Designing a minibinder for holo-[acyl-carrier-protein] synthase

A surface that mixes aromatic rings with charged side chains poses a chemical problem: a binder must cover the greasy parts without stripping water from polar groups and leaving them unpaired. This site on holo-[acyl-carrier-protein] synthase from Slackia equolifaciens is such a surface. Every structure and every change in binding described here is computed rather than measured.

The target sequence is: MPSPLSQGASMIVGIGTDLFRYSRLAPESLEPNDPFFRRAFTSAEQLQASERSTRFEYLAARFSAKEAIYKAISICGEEFHPGDIEIIDDEDGQPHARLSGKTKRRFERFIASSYSIHISLSHEDDHVLAFALVHTQEGA

The starting binder, 90 residues long, is: SERLRRLIREGLRSDQRLARYAAYMLLYKEFLAQNAGAGVTPDDAFVYVMREADRILGPEYHEAAFRDILGFFRMMDLDVDVDDARRRAQ

Structure prediction before any mutation:
């Protein structure tokens, strides 16, 4: 039988942070028709961003979250593919992350169990801070 | 414009990947605009962006910039012949 500490316990795979000052970013790079924007964000992210009055800040925060997640999972040697890391707000406005594509396949091949990704975003002036925690769902 | 050149310089020097990638995108667009109607390739664009990065950052950052710009081109699905691009960007 597993020990009491291993039942419902999880093992931290990694943590990541990213601090971004978006006032220095050329807003042209995030225009809806810009190829960078279309490659860096999923269709669902693009749609949610189009519904925001603070679209530019919204996208910068999501990119920072993608960076934080990338750092948290980079132990498996992943290349940075921001389009593979989707951040979507639920109906309560809480951001949720999901891996897809090559990033998902490589990461899941590397770990032996199911996992969860948690993110938190903080804003101050023209800065956004993203935190990411990735942990296994089953105890070690 | 002078504003865009300042944003490019600041982006290239940034610790923040989004700022660097935005700067690479601006340089890429600048290259395409300067060569409108020419049969240019992603390798040609890579060399341009790499040379601008070398000029602004200096040679000690060449290898780091090369890897970073290559990551940007790969994310953009722009095929670059790595060996040829490295030789041309020296």
């Amino acid at each position: 039988m597993p020990s009491p500490l291993s039942q419902g316990a999880s093992m931290i795979v990694g943590i990541g942070t990213d601090l971004f000052r978006y006032s220095r970013l050329a807003p042209e790079s995030l225009e809806p028709n810009d190829p960078f924007f279309r490659r860096a964000f999923t269709s669902a992210e693009q749609l949610q961003a189009s519904e925001r009055s603070t679209r530019f800040e919204y996208l910068a925060a999501r990119f920072s979250a993608k960076e934080a997640i990338y750092k948290a999972i980079s132990i498996c040697g992943e290349e940075f593919h921001p389009g593979d890391i989707e951040i979507i707000d639920d109906e309560d406005g809480q951001p949720h992350a999901r891996l897809s594509g090559k990033t998902k396949r490589r990461f899941e091949r590397f770990i032996a169990s199911s996992y969860s990704i948690h993110i938190s975003l903080s804003h101050e002036d023209d800065h956004v801070l993203a935190f990411a925690l990735v942990h296994t769902q089953e105890g070690a | 414009s002078e504003r865009l050149r300042r944003l490019i310089r600041e982006g290239l020097r940034s610790d923040q990947r989004l700022a660097r990638y935005a700067a690479y995108m601006l340089l890429y667009k600048e290259f395409l605009a300067q060569n409108a109607g020419a049969g240019v390739t992603p390798d040609d664009a890579f060399v341009y962006v790499m040379r601008e990065a070398d000029r602004i950052l200096g040679p000690e950052y060449h290898e780091a910039a090369f890897r970073d710009i290559l990551g940007f081109f790969r994310m953009m699905d722009l095929d670059v012949d790595v060996d040829d691009a490295r030789r041309r960007a020296q």

Changes always refer to binder residues. Each variant is compared with its parent, the best design so far.

The Ala22 to His form of the binder is predicted to grip the target more tightly. In helix 2, alanine only grazes target Leu25 and Ser29. Histidine rests against target Leu25, Ala26 and Phe36, and hydrogen-bonds to Ser29 and the backbone of Arg24 and Ala26. A ring with polar nitrogens plausibly suits this partly greasy, partly polar spot. Other contacts shift too: binder Glu10 gains a salt bridge to target Arg21, while binder Arg17 loses its bridge to target Glu67. This variant becomes the parent.

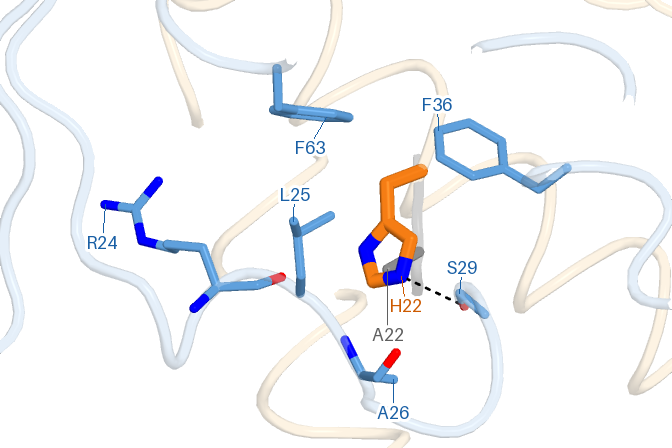
Ala22 to His near target Leu25, Ala26, Ser29 and Phe36, with the old side chain gray, the new one orange and target residues blue. In every panel, a dashed line is a polar contact in that particular model; the text goes by what most predictions agree on, which may be fewer bonds.

With Arg17 to Tyr and Asp77 to Met, predicted binding is much like the parent's. In helix 2, tyrosine keeps arginine's packing against target Tyr70 and Phe80, trading a hydrogen bond to Tyr70 for packing against Glu67. At loop position 77, a salt bridge to target Arg39 becomes a packing contact. These exchanges may be small or may cancel, and neither change is kept.

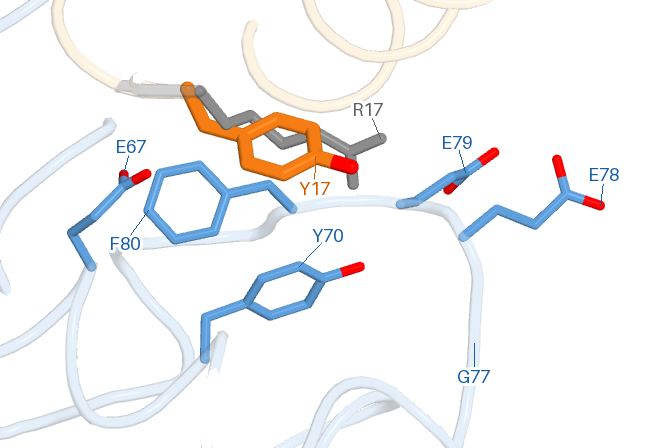
Arg17 to Tyr, with target Glu67, Tyr70 and Phe80.

Tyr21 to Gln is worth a look, because it hardly moves predicted binding. The helix 2 tyrosine lies against target Phe80, whereas glutamine hydrogen-bonds to that residue's backbone. With some adjustment of nearby contacts, a polar bond apparently substitutes for ring packing. The parent stays.

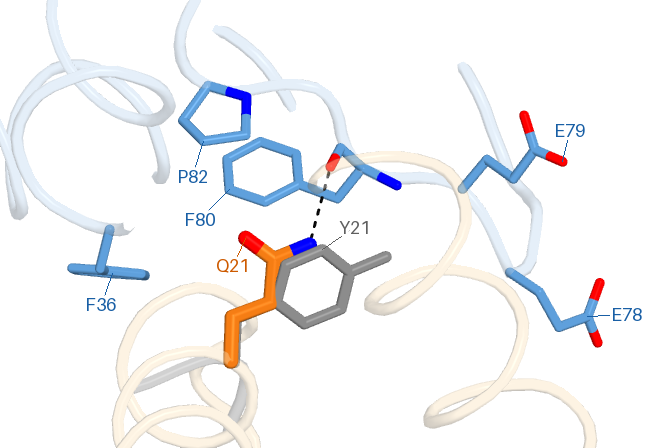
Tyr21 to Gln, with target Phe36, Phe80 and Pro82.

The form carrying Leu4 to Arg and Arg74 to Leu is predicted to grip far less tightly. In the parent, Leu4 in helix 1 just brushes target Ala26 and Glu28, and Arg74 in helix 4 forms a salt bridge with target Glu79. Leucine cannot make that bridge, but the variant cannot be placed reliably on the target, so its contacts offer no explanation. Both changes are dropped.

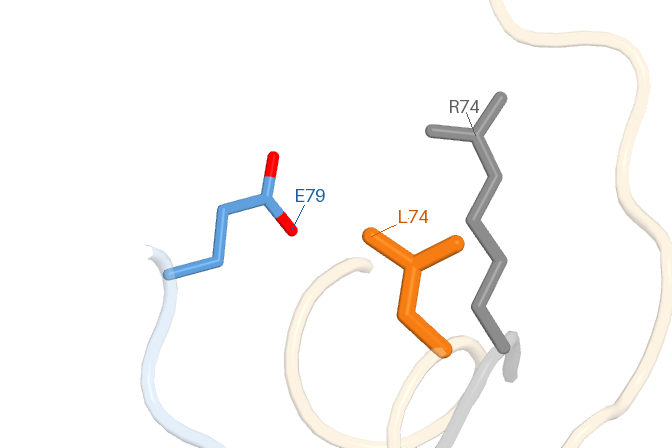
Arg74 to Leu, with target Glu79.

As for Arg67 to Lys, the variant is expected to bind much as the parent does. Neither side chain at this helix 4 position makes lasting contact with the target, and the charge is preserved, which probably explains the indifference. The change is not kept.

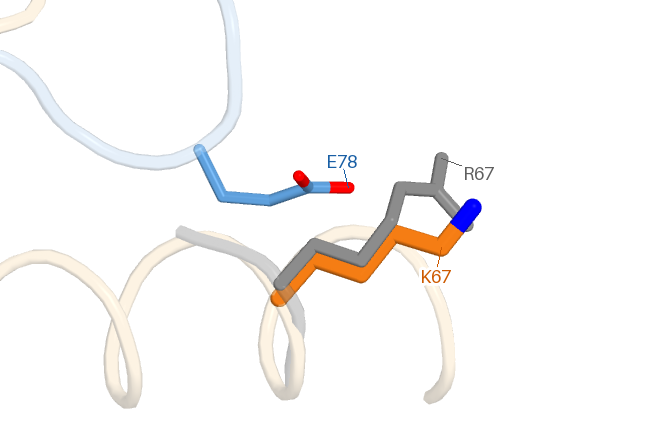
Arg67 to Lys, with target Glu78.

Arg17 to Val deserves a look, because it improves predicted binding. Valine retains the backbone hydrogen bond to target Glu67 and the packing against Tyr70 and Phe80, but loses arginine's hydrogen bond to Tyr70. Elsewhere, binder Met76 gains contact with target Phe36. A compact nonpolar group is a reasonable neighbor for aromatic rings, though the contacts do not clearly explain the gain. Val17 is carried forward.

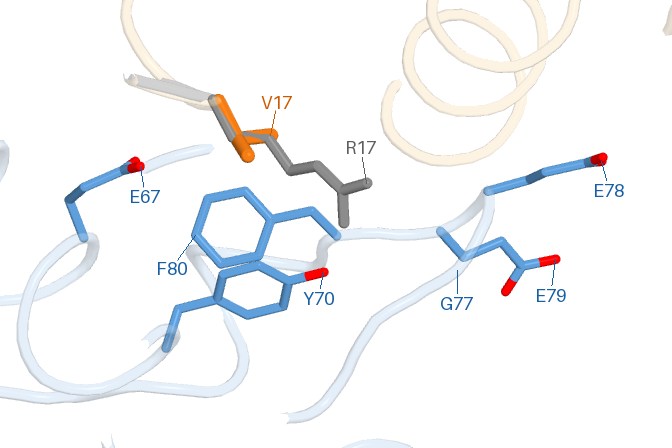
Arg17 to Val, with target Glu67, Tyr70 and Phe80.

The form with Tyr21 to Gln and Met25 to Ser is computed to hold the target more tightly. Binder Gln21 again replaces packing against target Phe80 with a bond to its backbone. A turn further along helix 2, serine keeps methionine's contact with target Phe36 but gives up Pro35. Binder Leu18, His22 and Leu26 gain contacts with target Phe36, Phe63 and Ala26, respectively, although binder Gln16 and His22 lose bonds to the target backbone. Smaller side chains may let the helix settle better. Gln21 alone is neutral in an earlier parent and Ser25 is untested alone, so credit goes to the pair, and both enter the parent.

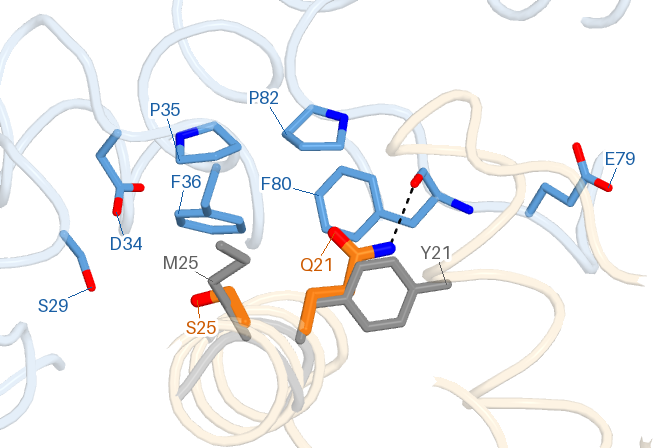
Tyr21 to Gln and Met25 to Ser, with target Pro35, Phe36 and Phe80.

With Glu10 to Trp and Leu26 to Tyr, predicted binding is far looser. In helix 1, tryptophan leans on target Arg24 but forfeits the salt bridge to Arg21. In helix 2, tyrosine keeps leucine's contact with target Ala26 and adds hydrogen bonds to Glu28 and Ser29, while binder Lys29 loses its bond to the target Glu28 backbone. Added contacts do not guarantee improvement, and the extra bulk may be hard to accommodate. The pair is discarded.

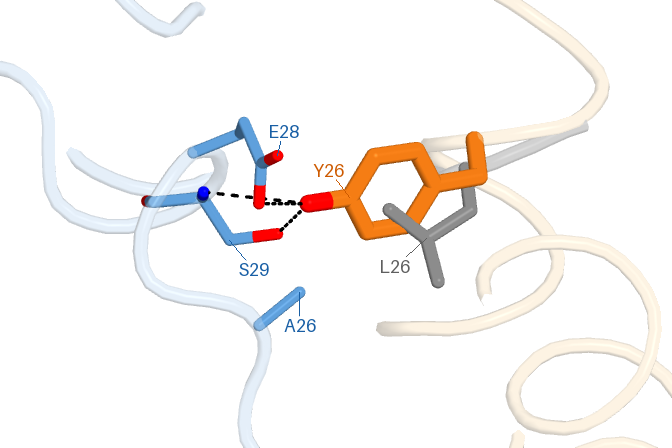
Leu26 to Tyr, with target Ala26, Glu28 and Ser29.

Arg3 to His with Met75 to Asp merits attention, because it severely impairs predicted binding. In helix 1, histidine loses arginine's salt bridge to target Glu28. In helix 4, methionine lies against target Phe36, His81 and Pro82; aspartate hydrogen-bonds to His81 but abandons that packing. The bridge from binder Arg74 to target Glu79 also disappears. Placing a carboxylate on a greasy patch is probably costly, although its effect is not isolated. Neither change is kept.

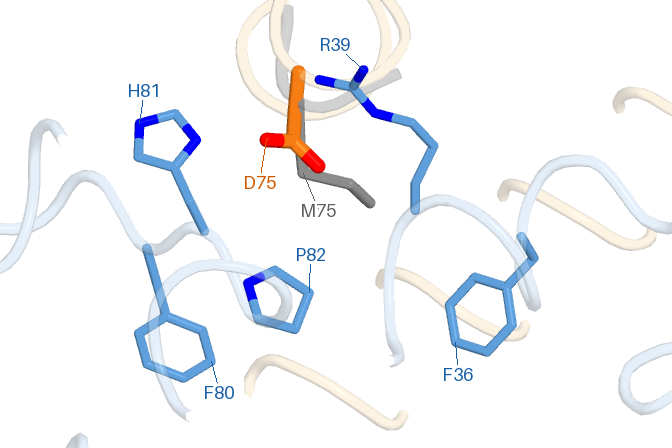
Met75 to Asp, with target Phe36, Arg39, His81 and Pro82.

The Met76 to Tyr form is predicted to grip about as tightly as the parent. Both side chains reach from helix 4 to target Pro35, Phe36 and Arg39. Tyrosine adds hydrogen bonds involving Phe36 and Arg39, but binder Met75 loses contact with target His81. Either residue seems to cover this patch adequately, and methionine stays.

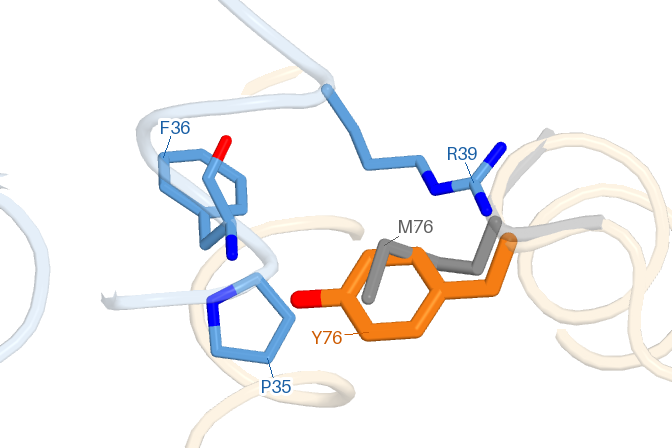
Met76 to Tyr, with target Pro35, Phe36 and Arg39.

As for Glu10 to Arg, modelled binding is much like the parent's. The salt bridge to target Arg21 gives way to packing against target Arg24, with a positive charge now close to both. The bridge thus appears dispensable, and its loss alone is unlikely to explain the large drop with Trp10 and Tyr26. The parent keeps Glu10.

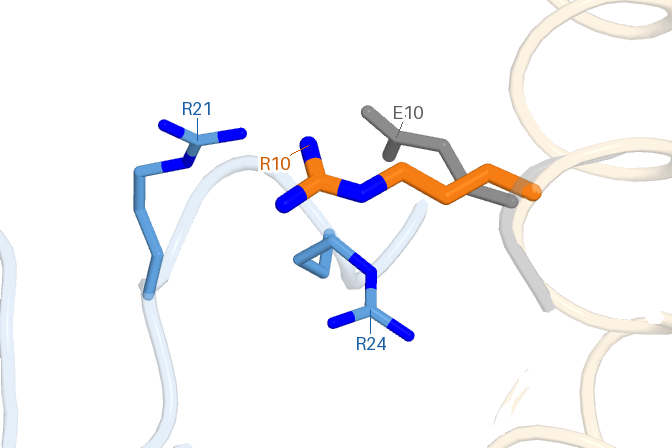
Glu10 to Arg, with target Arg21 and Arg24.

Val17 to Arg is worth examining, because it leaves predicted binding about the same. Both residues lie against target Tyr70 and Phe80 and bond through their backbone to target Glu67. Valine's earlier advantage does not show in this parent, perhaps because helix 2 now carries Gln21 and Ser25, but the contacts leave the question open. Valine remains.

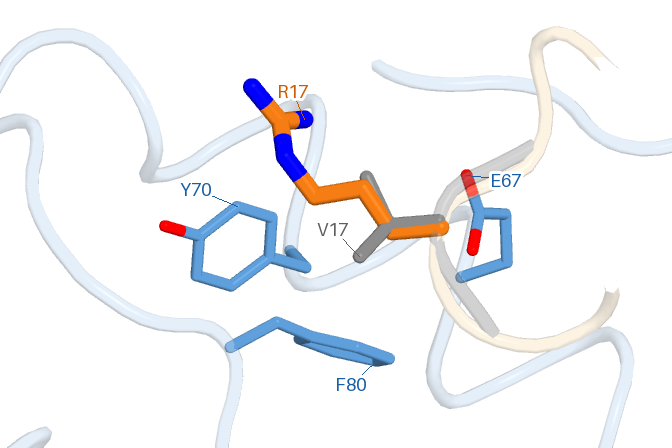
Val17 to Arg, with target Glu67, Tyr70 and Phe80.

The Arg74 to Lys form is expected to hold the target about as tightly as the parent. Lysine preserves the salt bridge to target Glu79, suggesting that positive charge serves here whichever group carries it. The parent is unchanged.

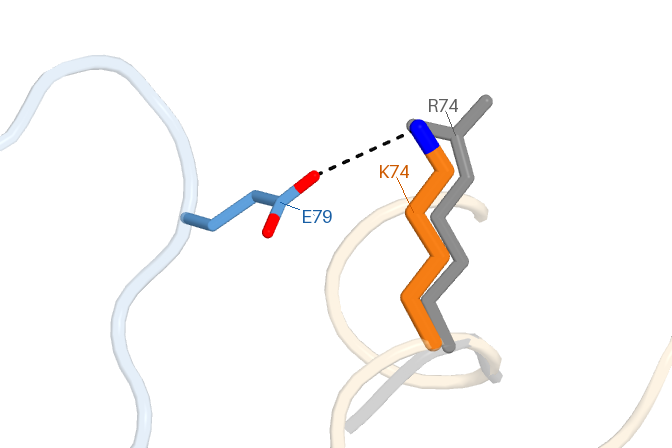
Arg74 to Lys, with target Glu79.

With Asp77 to Thr, computed binding stays near the parent's. In this parent the loop aspartate only skims target Arg39, and threonine does likewise, so removing the charge probably sacrifices little. Aspartate is retained.

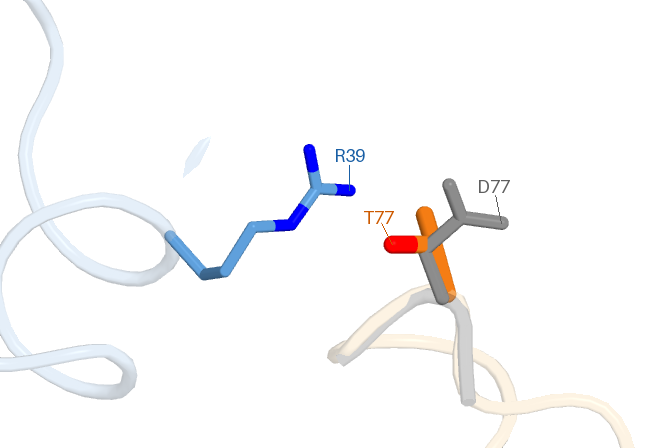
Asp77 to Thr, with target Arg39.

Met75 to Phe is worth a look, because it scarcely shifts predicted binding. The ring preserves packing against target Phe36, His81 and Pro82 and extends it to Arg39 and Ala40. Meanwhile, binder Leu18 loses target Phe36, and binder Met76 loses its packing against target Arg39. The larger group may simply redistribute contact among neighbors. Methionine stays.

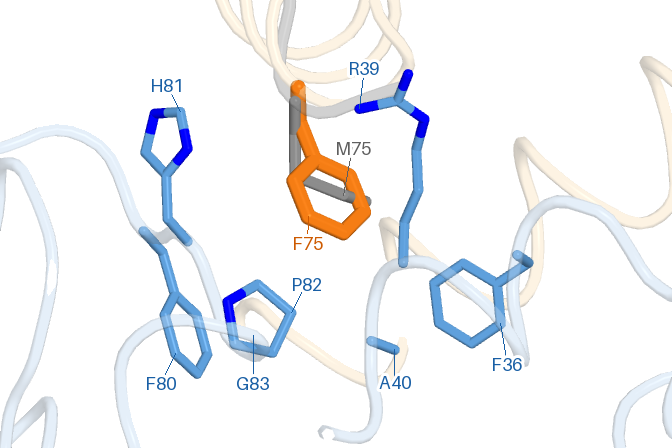
Met75 to Phe, with target Phe36, Arg39, Ala40, His81 and Pro82.

The form with Gln16 to Ser and Leu18 to Ile is predicted to grip about as well as the parent. At loop position 16, the hydrogen bond moves from target Asp18 to Glu67. In helix 2, isoleucine keeps leucine's contacts with target Phe63, Lys66, Phe80 and Pro82 but misses Phe36. Most of the nonpolar packing survives, which may be enough. Neither change is adopted.

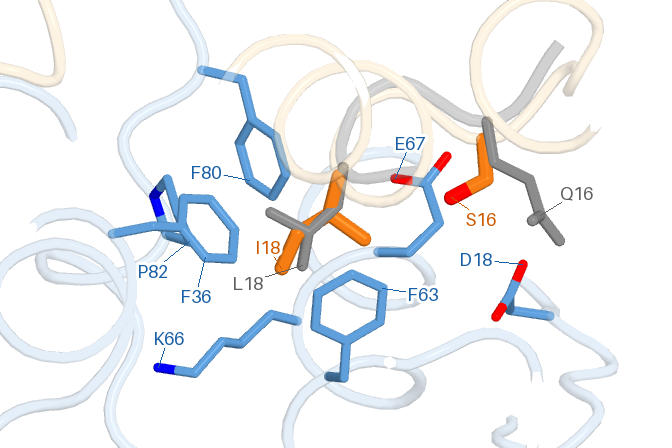
Gln16 to Ser and Leu18 to Ile, with target Asp18, Phe36, Phe63, Glu67 and Phe80.

With Leu4 to Met and Leu7 to Ala, the binder is predicted to bind more loosely. In helix 1, Leu7 covers target Arg24 and Ala26, whereas alanine hardly reaches Arg24. Methionine loses even the faint contacts of binder Leu4. Lost packing at position 7 is a plausible cause, but position 4 may contribute. The parent stands.

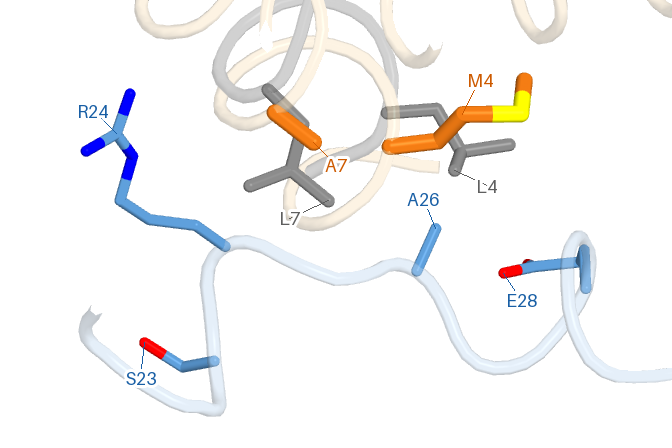
Leu4 to Met and Leu7 to Ala, with target Arg24, Ala26 and Glu28.

Arg3 to His with Leu18 to Tyr deserves attention, because it impairs predicted binding. Histidine again loses the salt bridge to target Glu28. Tyrosine keeps all of leucine's partners and adds target Ala40, yet its bulk and hydroxyl may fit poorly among them. Either change could be responsible, and neither is kept.

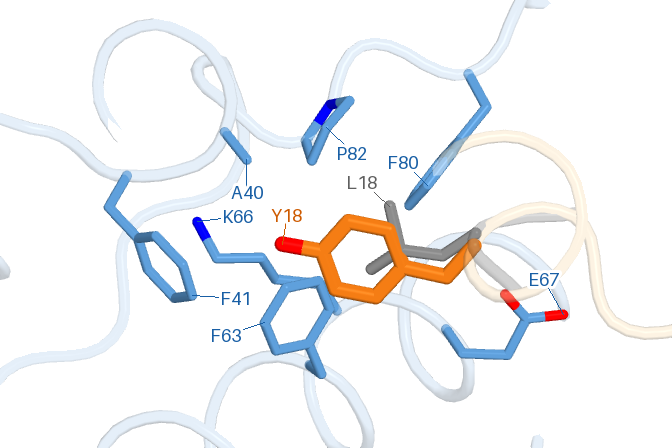
Leu18 to Tyr, with target Ala40, Phe63, Lys66, Phe80 and Pro82.

The best design overall combines Arg17 to Val, Tyr21 to Gln, Ala22 to His and Met25 to Ser. It is predicted to bind far better than the starting design, and its interface is modelled with confidence.

Its sequence is: SERLRRLIREGLRSDQVLARQHAYSLLYKEFLAQNAGAGVTPDDAFVYVMREADRILGPEYHEAAFRDILGFFRMMDLDVDVDDARRRAQ

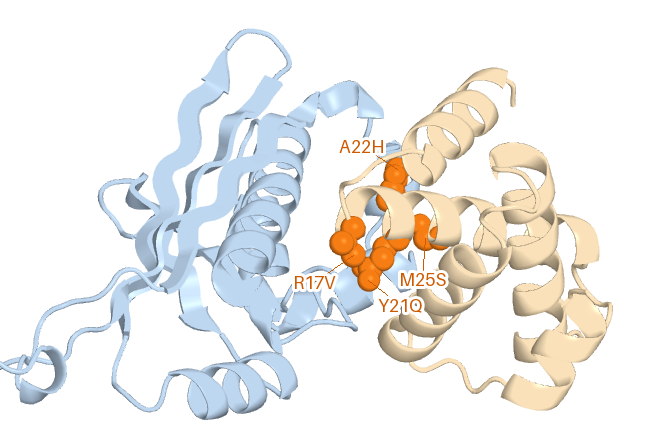
The whole final complex, with the target pale blue, the binder pale orange and side chains that differ from the start as orange spheres.

The predictions favor a nonpolar center laid over target Phe36, Phe63, Phe80 and Pro82. Binder Leu18, Met75 and Met76 supply it, with Ile18 (tested alongside Ser16), Phe75 or Tyr76 tolerated. Beside this center, they favor histidine at binder position 22, which both packs and hydrogen-bonds, and the smaller polar pair Gln21 and Ser25. Position 17 needs to lie against target Tyr70 and Phe80; valine does so, though arginine does about as well in the final setting.

At the edges, the favored binder keeps Leu7 against target Arg24 and Ala26, Arg3 opposite target Glu28, and a positive residue at position 74 opposite target Glu79. Binder positions 10, 67 and 77 show some freedom. The predictions argue against aspartate at binder position 75, histidine at 3, tyrosine at 18, leucine at 74, replacing the leucines at 4 and 7, and large aromatics at 10 and 26 together. All of these warnings come from paired changes, so the blame for any single residue remains an inference.